The target is ribosome maturation factor RimM from Helicobacter.

Target sequence: MRYNIPKNWVSVAKIGRSVGLKGELLLHLMSDFPESIQKNEVYYTQKGEELQVETYNIKRALVKFVGVDTQNDAKKLTNCILYSTQNKTKETCKLEEGEFFWFELIGARVIEESKVLGVVEDIERMGSSDFLKVGTSKELQALKMPKFFMIPFLERFIIEVLEKEGLKEIHTRFCKDILENS

Starting minibinder: VSAAERGRRERRERRELQYGGRIKLTPSVDKKQYDALMKILRRMIAKYRSGKIKDPDERDLYLAVIEAIIEELRQIADEEQLKIIDELEALLN

Predicted structure:
């Protein structure tokens, strides 16, 4: 079933089975950020339900939501995806030096030597390495280049990530060569 | 459902869920990591050659990853290592 999920929402967890008789539920992280789950914070389901965390036991992976007080009430939430927002994620989740949120990179323009190569469509996580999946620009596709290509997220290829006039840009080197050989 | 259709379905579902991910920019490989990268490269080449990756799009993705690793290895390789890299690259044909 397809849900109309706002583009600025970010998954946090999948709500698991109910536990006990008092409305507790297991949470299964759908995020790299366990700290995004906080007491008193408000989240949304894909169905548009608004849920406020009353308690969260991180060691047992158990959540209690305000107003969800019985086993029957809790079971209605099983298998829902719990969402936060991009803005809230930036406020509560810590990045180390050289780290980026996926949503900061998806949609970014990939620029090499002042030429737009394409737009990041997705992030591919492969073992110990991460890759940007880039949709090739229409200009370059007209020159018979592939519809997409991959960039290893390495300092060898990534010069910097910038925000310019409200738009995210990724400046690269050697990626024109990757595209031409793909 | 084919493997290609399963892969596309899984990618669509992951994107539709809008996963809360982070990604770290990895420093360039130094010379001390040659053996570790070579081990990874050999495994990826073996898989590529096995025919187990049947989806053309997945094969292109996999090849691009192999090629990026080869290029990084060439930046740190000595003359004997470059010959080994050349032989491995030839296996992709």
């Amino acid at each position: 079933m397809r849900y109309n999920i706002p583009k600025n929402w970010v998954s946090v967890a999948k709500i698991g089975r109910s536990v006990g008789l008092k409305g507790e539920l297991l949470l299964h992280l759908m995020s790299d950020f366990p700290e995004s789950i906080q007491k008193n914070e408000v989240y949304y389901t894909q169905k548009g339900e608004e849920l406020q965390v009353e308690t969260y036991n991180i060691k047992r992976a158990l959540v209690k939501f305000v107003g969800v007080d019985t086993q029957n009430d809790a079971k209605k939430l099983t298998n829902c995806i719990l969402y936060s927002t991009q803005n809230k994620t930036k406020e509560t989740c810590k990045l180390e030096e050289g780290e980026f949120f996926w949503f900061e990179l998806i949609g970014a323009r990939v620029i090499e030597e002042s030429k737009v190569l394409g737009v990041v469509e997705d992030i591919e996580r492969m073992g110990s390495s991460d890759f940007l999946k880039v949709g090739t620009s229409k200009e370059l596709q007209a020159l018979k280049m592939p519809k997409f290509f991959m960039i290893p997220f390495l300092e060898r290829f990534i010069i910097e990530v910038l925000e310019k006039e409200g738009l995210k840009e990724i400046h690269t080197r050697f990626c024109k060569d990757i595209l031409e050989n793909s | 459902v084919s493997a290609a259709e399963r892969g596309r379905r899984e990618r669509r579902e992951r994107r539709e869920l809008q996963y809360g991910g982070r990604i770290k920019l990895t420093p360039s490989v130094d010379k001390k990591q040659y053996d570790a990268l070579m081990k990874i490269l050999r495994r990826m080449i073996a898989k590529y050659r096995s025919g187990k990756i049947k989806d053309p799009d997945e094969r292109d993705l996999y090849l691009a990853v192999i090629e990026a690793i080869i290029e990084e290895l060439r930046q740190i390789a000595d003359e004997e290592q470059l010959k080994i890299i050349d032989e491995l690259e030839a296996l992709l044909n």

Every structure and binding outcome here is a prediction, and nothing has been measured.

## Round 1: E16D, L17F, Q18I, L25Y

Together, E16D, L17F, Q18I and L25Y are predicted to weaken binding greatly, so the starting design remains the template. In the template, binder Leu17 rests on target Ile81, Gln18 hydrogen-bonds to the target backbone at Pro6, Trp9 and Ser11, and Leu25 lies against target Phe153, Leu154, Glu155 and Ile158. Binder Glu16 hardly participates. The variant cannot be placed reliably, and no single mutation can be blamed.

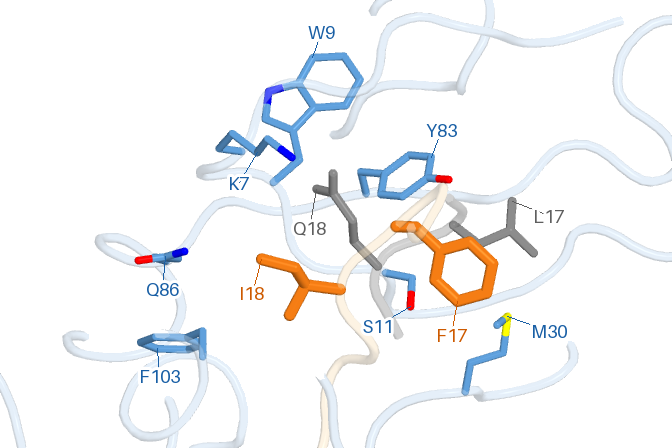
Q18I and L17F near target Trp9, Ser11 and Tyr83, with old side chains gray, new ones orange and target residues blue. These views use one predicted model apiece and draw its polar contacts as dashes; only those that persist from model to model count as bonds in the text.

## Round 2: A64G

A64G is predicted to be neutral and is not kept. Binder Ala64 only grazes target Ser182, and glycine makes no lasting contact, so there seems little to lose here.

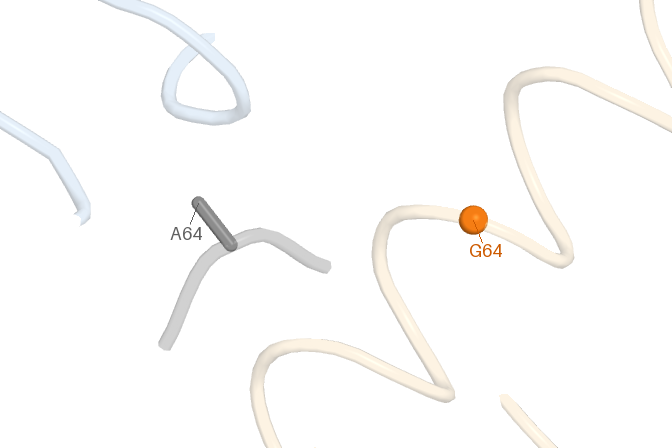
A64G, with the old binder laid onto the new pose and no target residue close enough to draw.

## Round 3: L25F

Predicted affinity falls with L25F, and the template stands. Binder Leu25 is a loop residue that forms a backbone hydrogen bond with target Gly98 and fits beside Phe153 and Ile158. Phenylalanine is also hydrophobic, yet the binder's position becomes uncertain, suggesting that a rigid ring suits this spot less well than a branched chain.

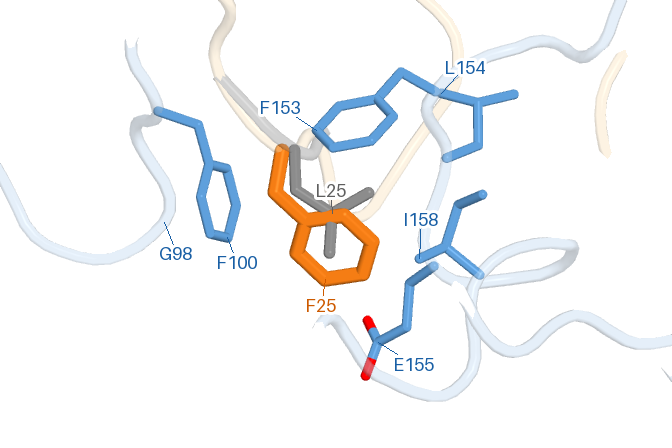
L25F beside target Gly98, Phe153, Leu154 and Ile158.

## Round 4: Q18I, R22L, A64V, E71R

The combination of Q18I, R22L, A64V and E71R comes out far behind in the prediction and is dropped. Binder Arg22, in the strand, lies along target Asp32 and Phe33, while binder Ala64 and Glu71 contribute little contact. Replacing Gln18 and Arg22 removes polar side chains from the interface, a possible cause, but the mutations are not separated and no dependable pose emerges.

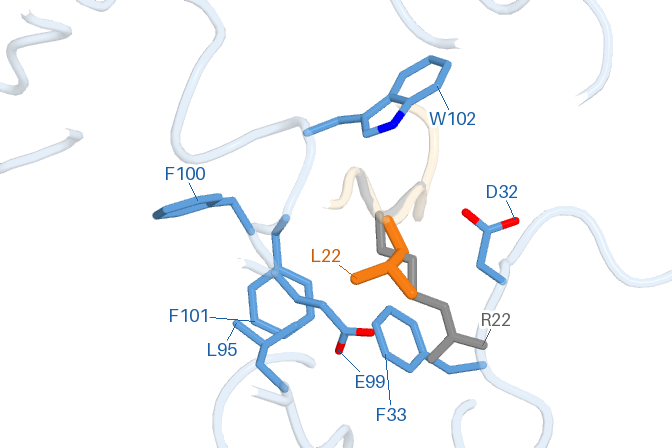
R22L among target Asp32, Phe33 and Trp102.

## Round 5: I23F

With I23F, the binder is predicted to bind far more weakly, and the template is unchanged. Binder Ile23 pairs its backbone with target Phe100 and sets its side chain into a mostly hydrophobic pocket that includes Trp102, Leu105, Ile123 and Phe153. The ring may be too bulky for it, though the modelled complex is too uncertain to show this.

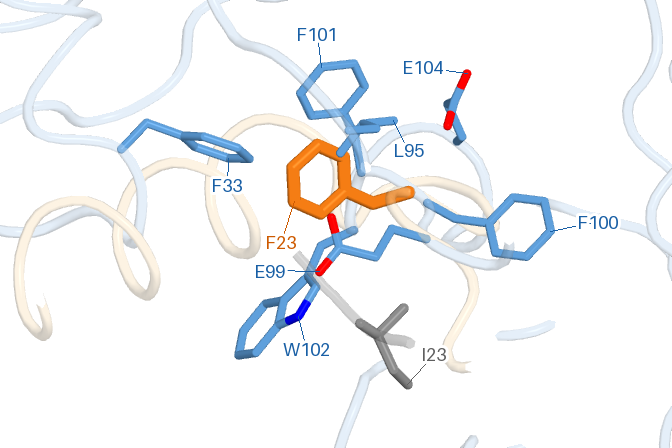
I23F laid onto the earlier design's pose, near target Phe100, Phe101 and Trp102.

## Round 6: Q33D

Predicted affinity rises sharply with Q33D, which becomes the template. Binder Gln33 has no consistent partner, whereas Asp33 forms salt bridges with target Arg156 and Arg173 and touches Phe174. A carboxylate complementing this positive patch is the likely reason. Farther off, binder Arg11, Glu13 and Arg14 in the first helix gain contact with target Met126, Met30 and Arg125, respectively, while binder Glu72 stops packing against target Arg156.

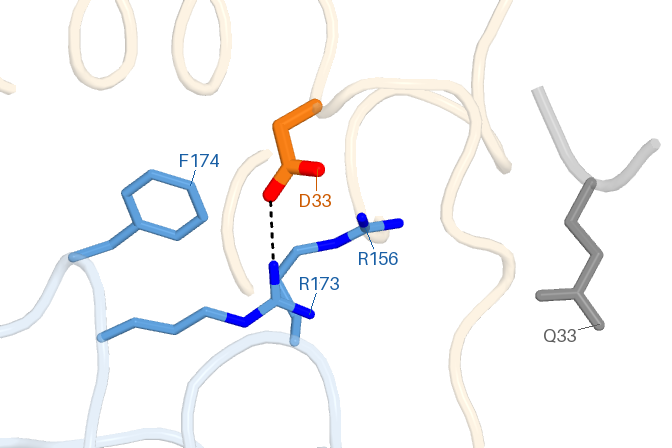
Q33D with target Arg156, Arg173 and Phe174, the old binder laid onto the new pose.

## Round 7: A36P

A36P leaves predicted affinity about level and is not adopted. Binder Ala36 just brushes target Phe174, while proline sits against the ring, and binder Leu37 now reaches it too. This added nonpolar contact brings no evident benefit.

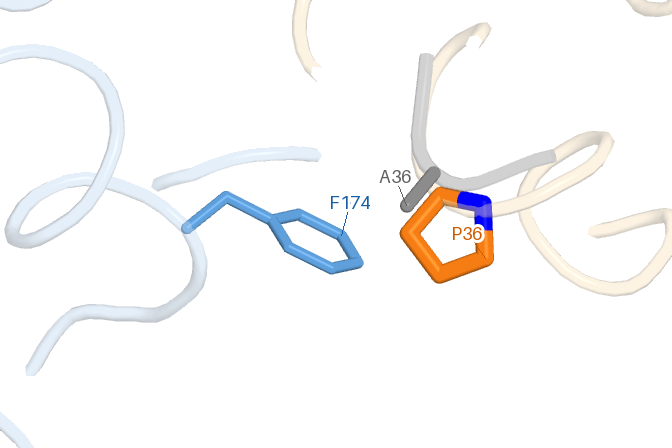
A36P next to target Phe174.

## Round 8: G21V, R22Y, E58D, A64M

As a set, G21V, R22Y, E58D and A64M are predicted to be strongly deleterious and are discarded. In the template's strand, Gly21 pairs with the backbone of target Trp102, and Arg22 hydrogen-bonds with target Asp32. Binder Glu58 touches target Phe148, and Ala64 now meets target Met126 and Phe131. Added bulk could disrupt the strand pairing, but without a credible pose the cause stays open.

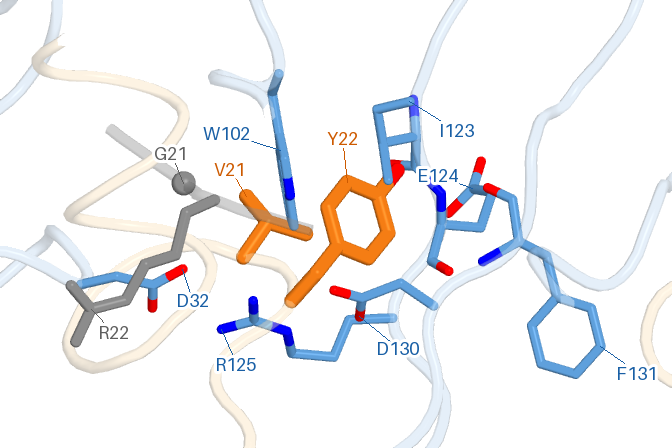
R22Y and G21V laid onto the earlier design's pose, near target Asp32, Trp102 and Arg125.

## Round 9: I23F

I23F, now on the Asp33 template, comes out far behind in the prediction and is again left out. Binder Phe23 keeps the backbone bond to target Phe100, but trades side-chain contact with Phe100 and Phe153 for Leu105, Ile123 and Arg125. The helix contacts gained in round 6 also disappear. The ring seems unable to sit where isoleucine does, and may displace neighboring parts of the binder.

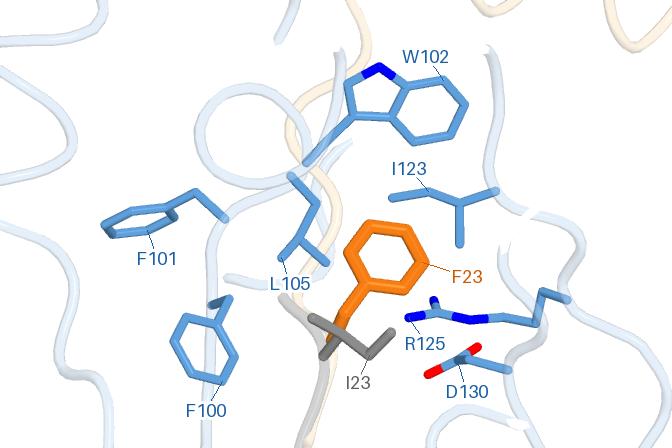
I23F among target Phe100, Trp102, Leu105, Ile123 and Arg125.

## Round 10: R14S

R14S is predicted to weaken binding, so the template keeps arginine. From the first helix, binder Arg14 lies against target Trp102 and Arg125 and hydrogen-bonds to the latter's backbone. Serine is probably too short to reach either, and holds no contact. A new salt bridge from binder Arg15 to target Asp122 apparently does not compensate.

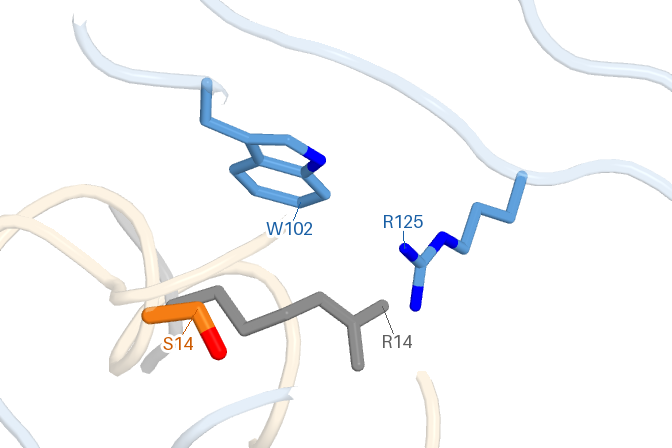
R14S facing target Trp102 and Arg125.

## Round 11: R14Y, G21N, L25T, V29F

Predicted affinity falls steeply with R14Y, G21N, L25T and V29F, and none is retained. These alter the binder's helix contact with target Trp102, the strand glycine, the leucine against target Phe153, and Val29, which has a backbone hydrogen bond with target Arg156. The variant finds no clear placement, and any of these changes could contribute.

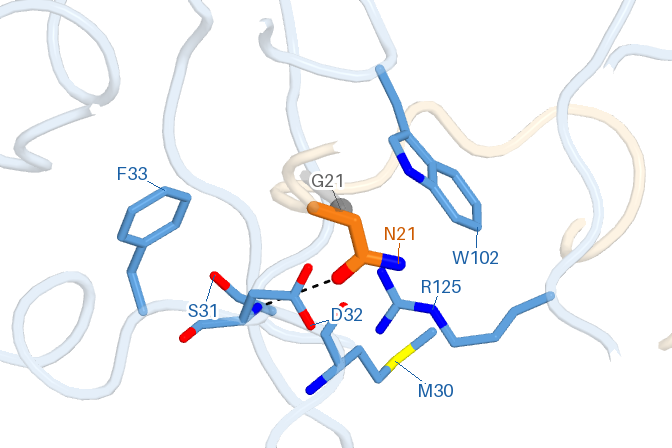
G21N near target Ser31, Asp32 and Trp102.

## Round 12: L37A

L37A is predicted to be highly deleterious, leaving the template as it is. Binder Leu37 covers target Arg156 and Phe157, close to the Asp33 salt bridges. With alanine, the model no longer settles on a pose. The missing hydrophobic bulk may support this patch, the binder's own fold, or both.

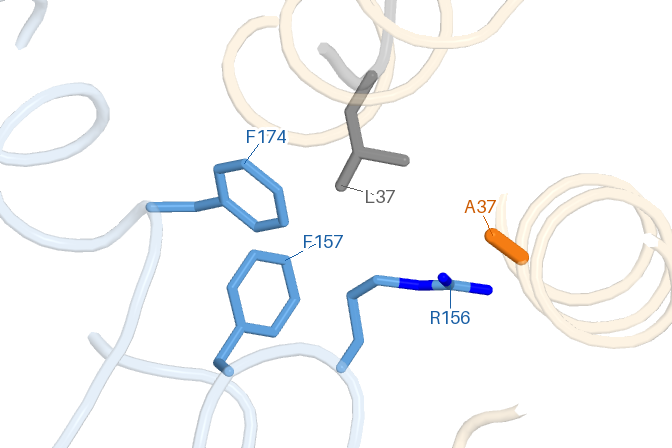
L37A laid onto the earlier design's pose, with target Arg156, Phe157 and Phe174.

## Round 13: L61Q

L61Q comes out roughly even in the prediction and is not carried forward. Binder Leu61 touches target Glu124, Met126 and Met150, and glutamine keeps the methionine contacts, so a polar chain of similar size seems acceptable. Some helix contacts lapse, including binder Arg14 on target Trp102, without apparent cost.

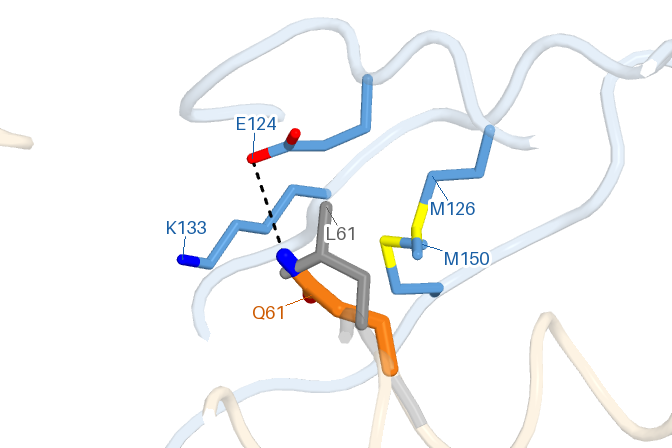
L61Q beside target Glu124, Met126 and Met150.

## Round 14: L17Q, Q18G, G20L, Y62N

The variant with L17Q, Q18G, G20L and Y62N is predicted to bind more tightly and becomes the template. Binder Gly20 offers only backbone hydrogen bonds, whereas Leu20 bonds to the backbone of target Ser11, Met30 and Asp32 and also nestles among Val10, Val12, Phe33, Thr89 and Phe103. Binder Gln17 stays on target Ile81 and bonds with Ser11, Gly18 gives up glutamine's hydrogen bonds, and Asn62 touches target Ser182 in place of tyrosine's bond to Asn181. Filling the hydrophobic site is a plausible explanation, but G20L is never tested alone.

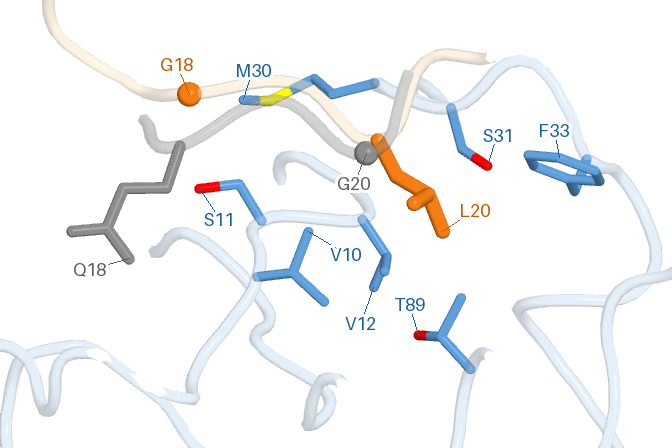
G20L and Q18G near target Val10, Ser11, Val12, Phe33 and Thr89.

## Round 15: I23L

I23L is predicted to be neutral, and the template retains isoleucine. Binder Leu23 preserves the backbone pairing and the contacts with target Phe100, Trp102, Asp130 and Phe153, adding Leu105 and Ile123. Unlike phenylalanine, it matches isoleucine's volume, which probably explains the tolerance.

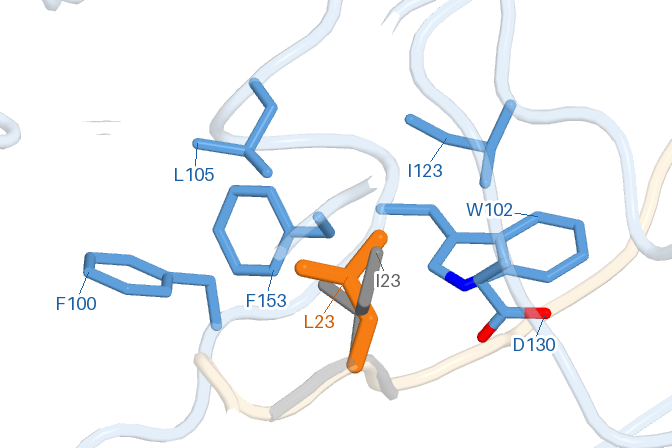
I23L among target Phe100, Trp102, Leu105, Ile123 and Phe153.

## What the target wants

The best design is the round 14 template, which carries L17Q, Q18G, G20L, Q33D and Y62N and comes out far ahead of the start in the prediction.

Final sequence: VSAAERGRRERRERREQGYLGRIKLTPSVDKKDYDALMKILRRMIAKYRSGKIKDPDERDLNLAVIEAIIEELRQIADEEQLKIIDELEALLN

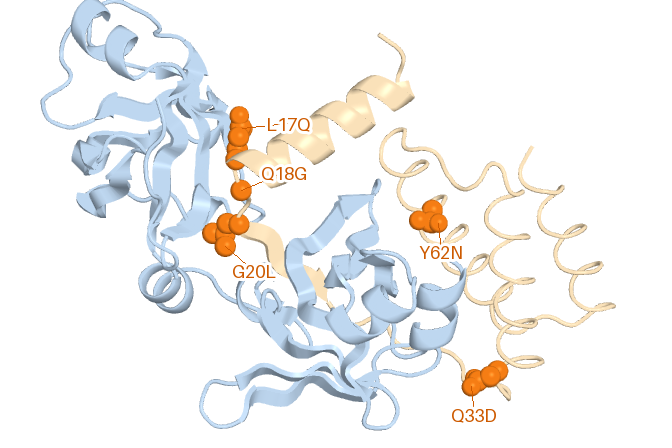
The final complex, with the target pale blue, the binder pale orange and side chains that differ from the start as orange spheres.

The predictions favor a binder whose residues 20 to 26 make backbone hydrogen bonds along the target, including to Asp32, Phe100, Trp102 and Phe153. They favor isoleucine or leucine at binder position 23, leucine at 25 and, with its accompanying mutations, leucine at 20. Gly21 and Arg22 are prudent to keep, though they were changed only in combinations.

Beyond the strand, the predictions favor an aspartate at binder position 33 facing target Arg156 and Arg173, a leucine at 37 over target Phe157, and a long arginine at 14. Binder positions 36, 61 and 64 tolerate the single mutations tried. The changes to avoid are aromatic rings at 23 or 25 and shortened side chains at 14 or 37.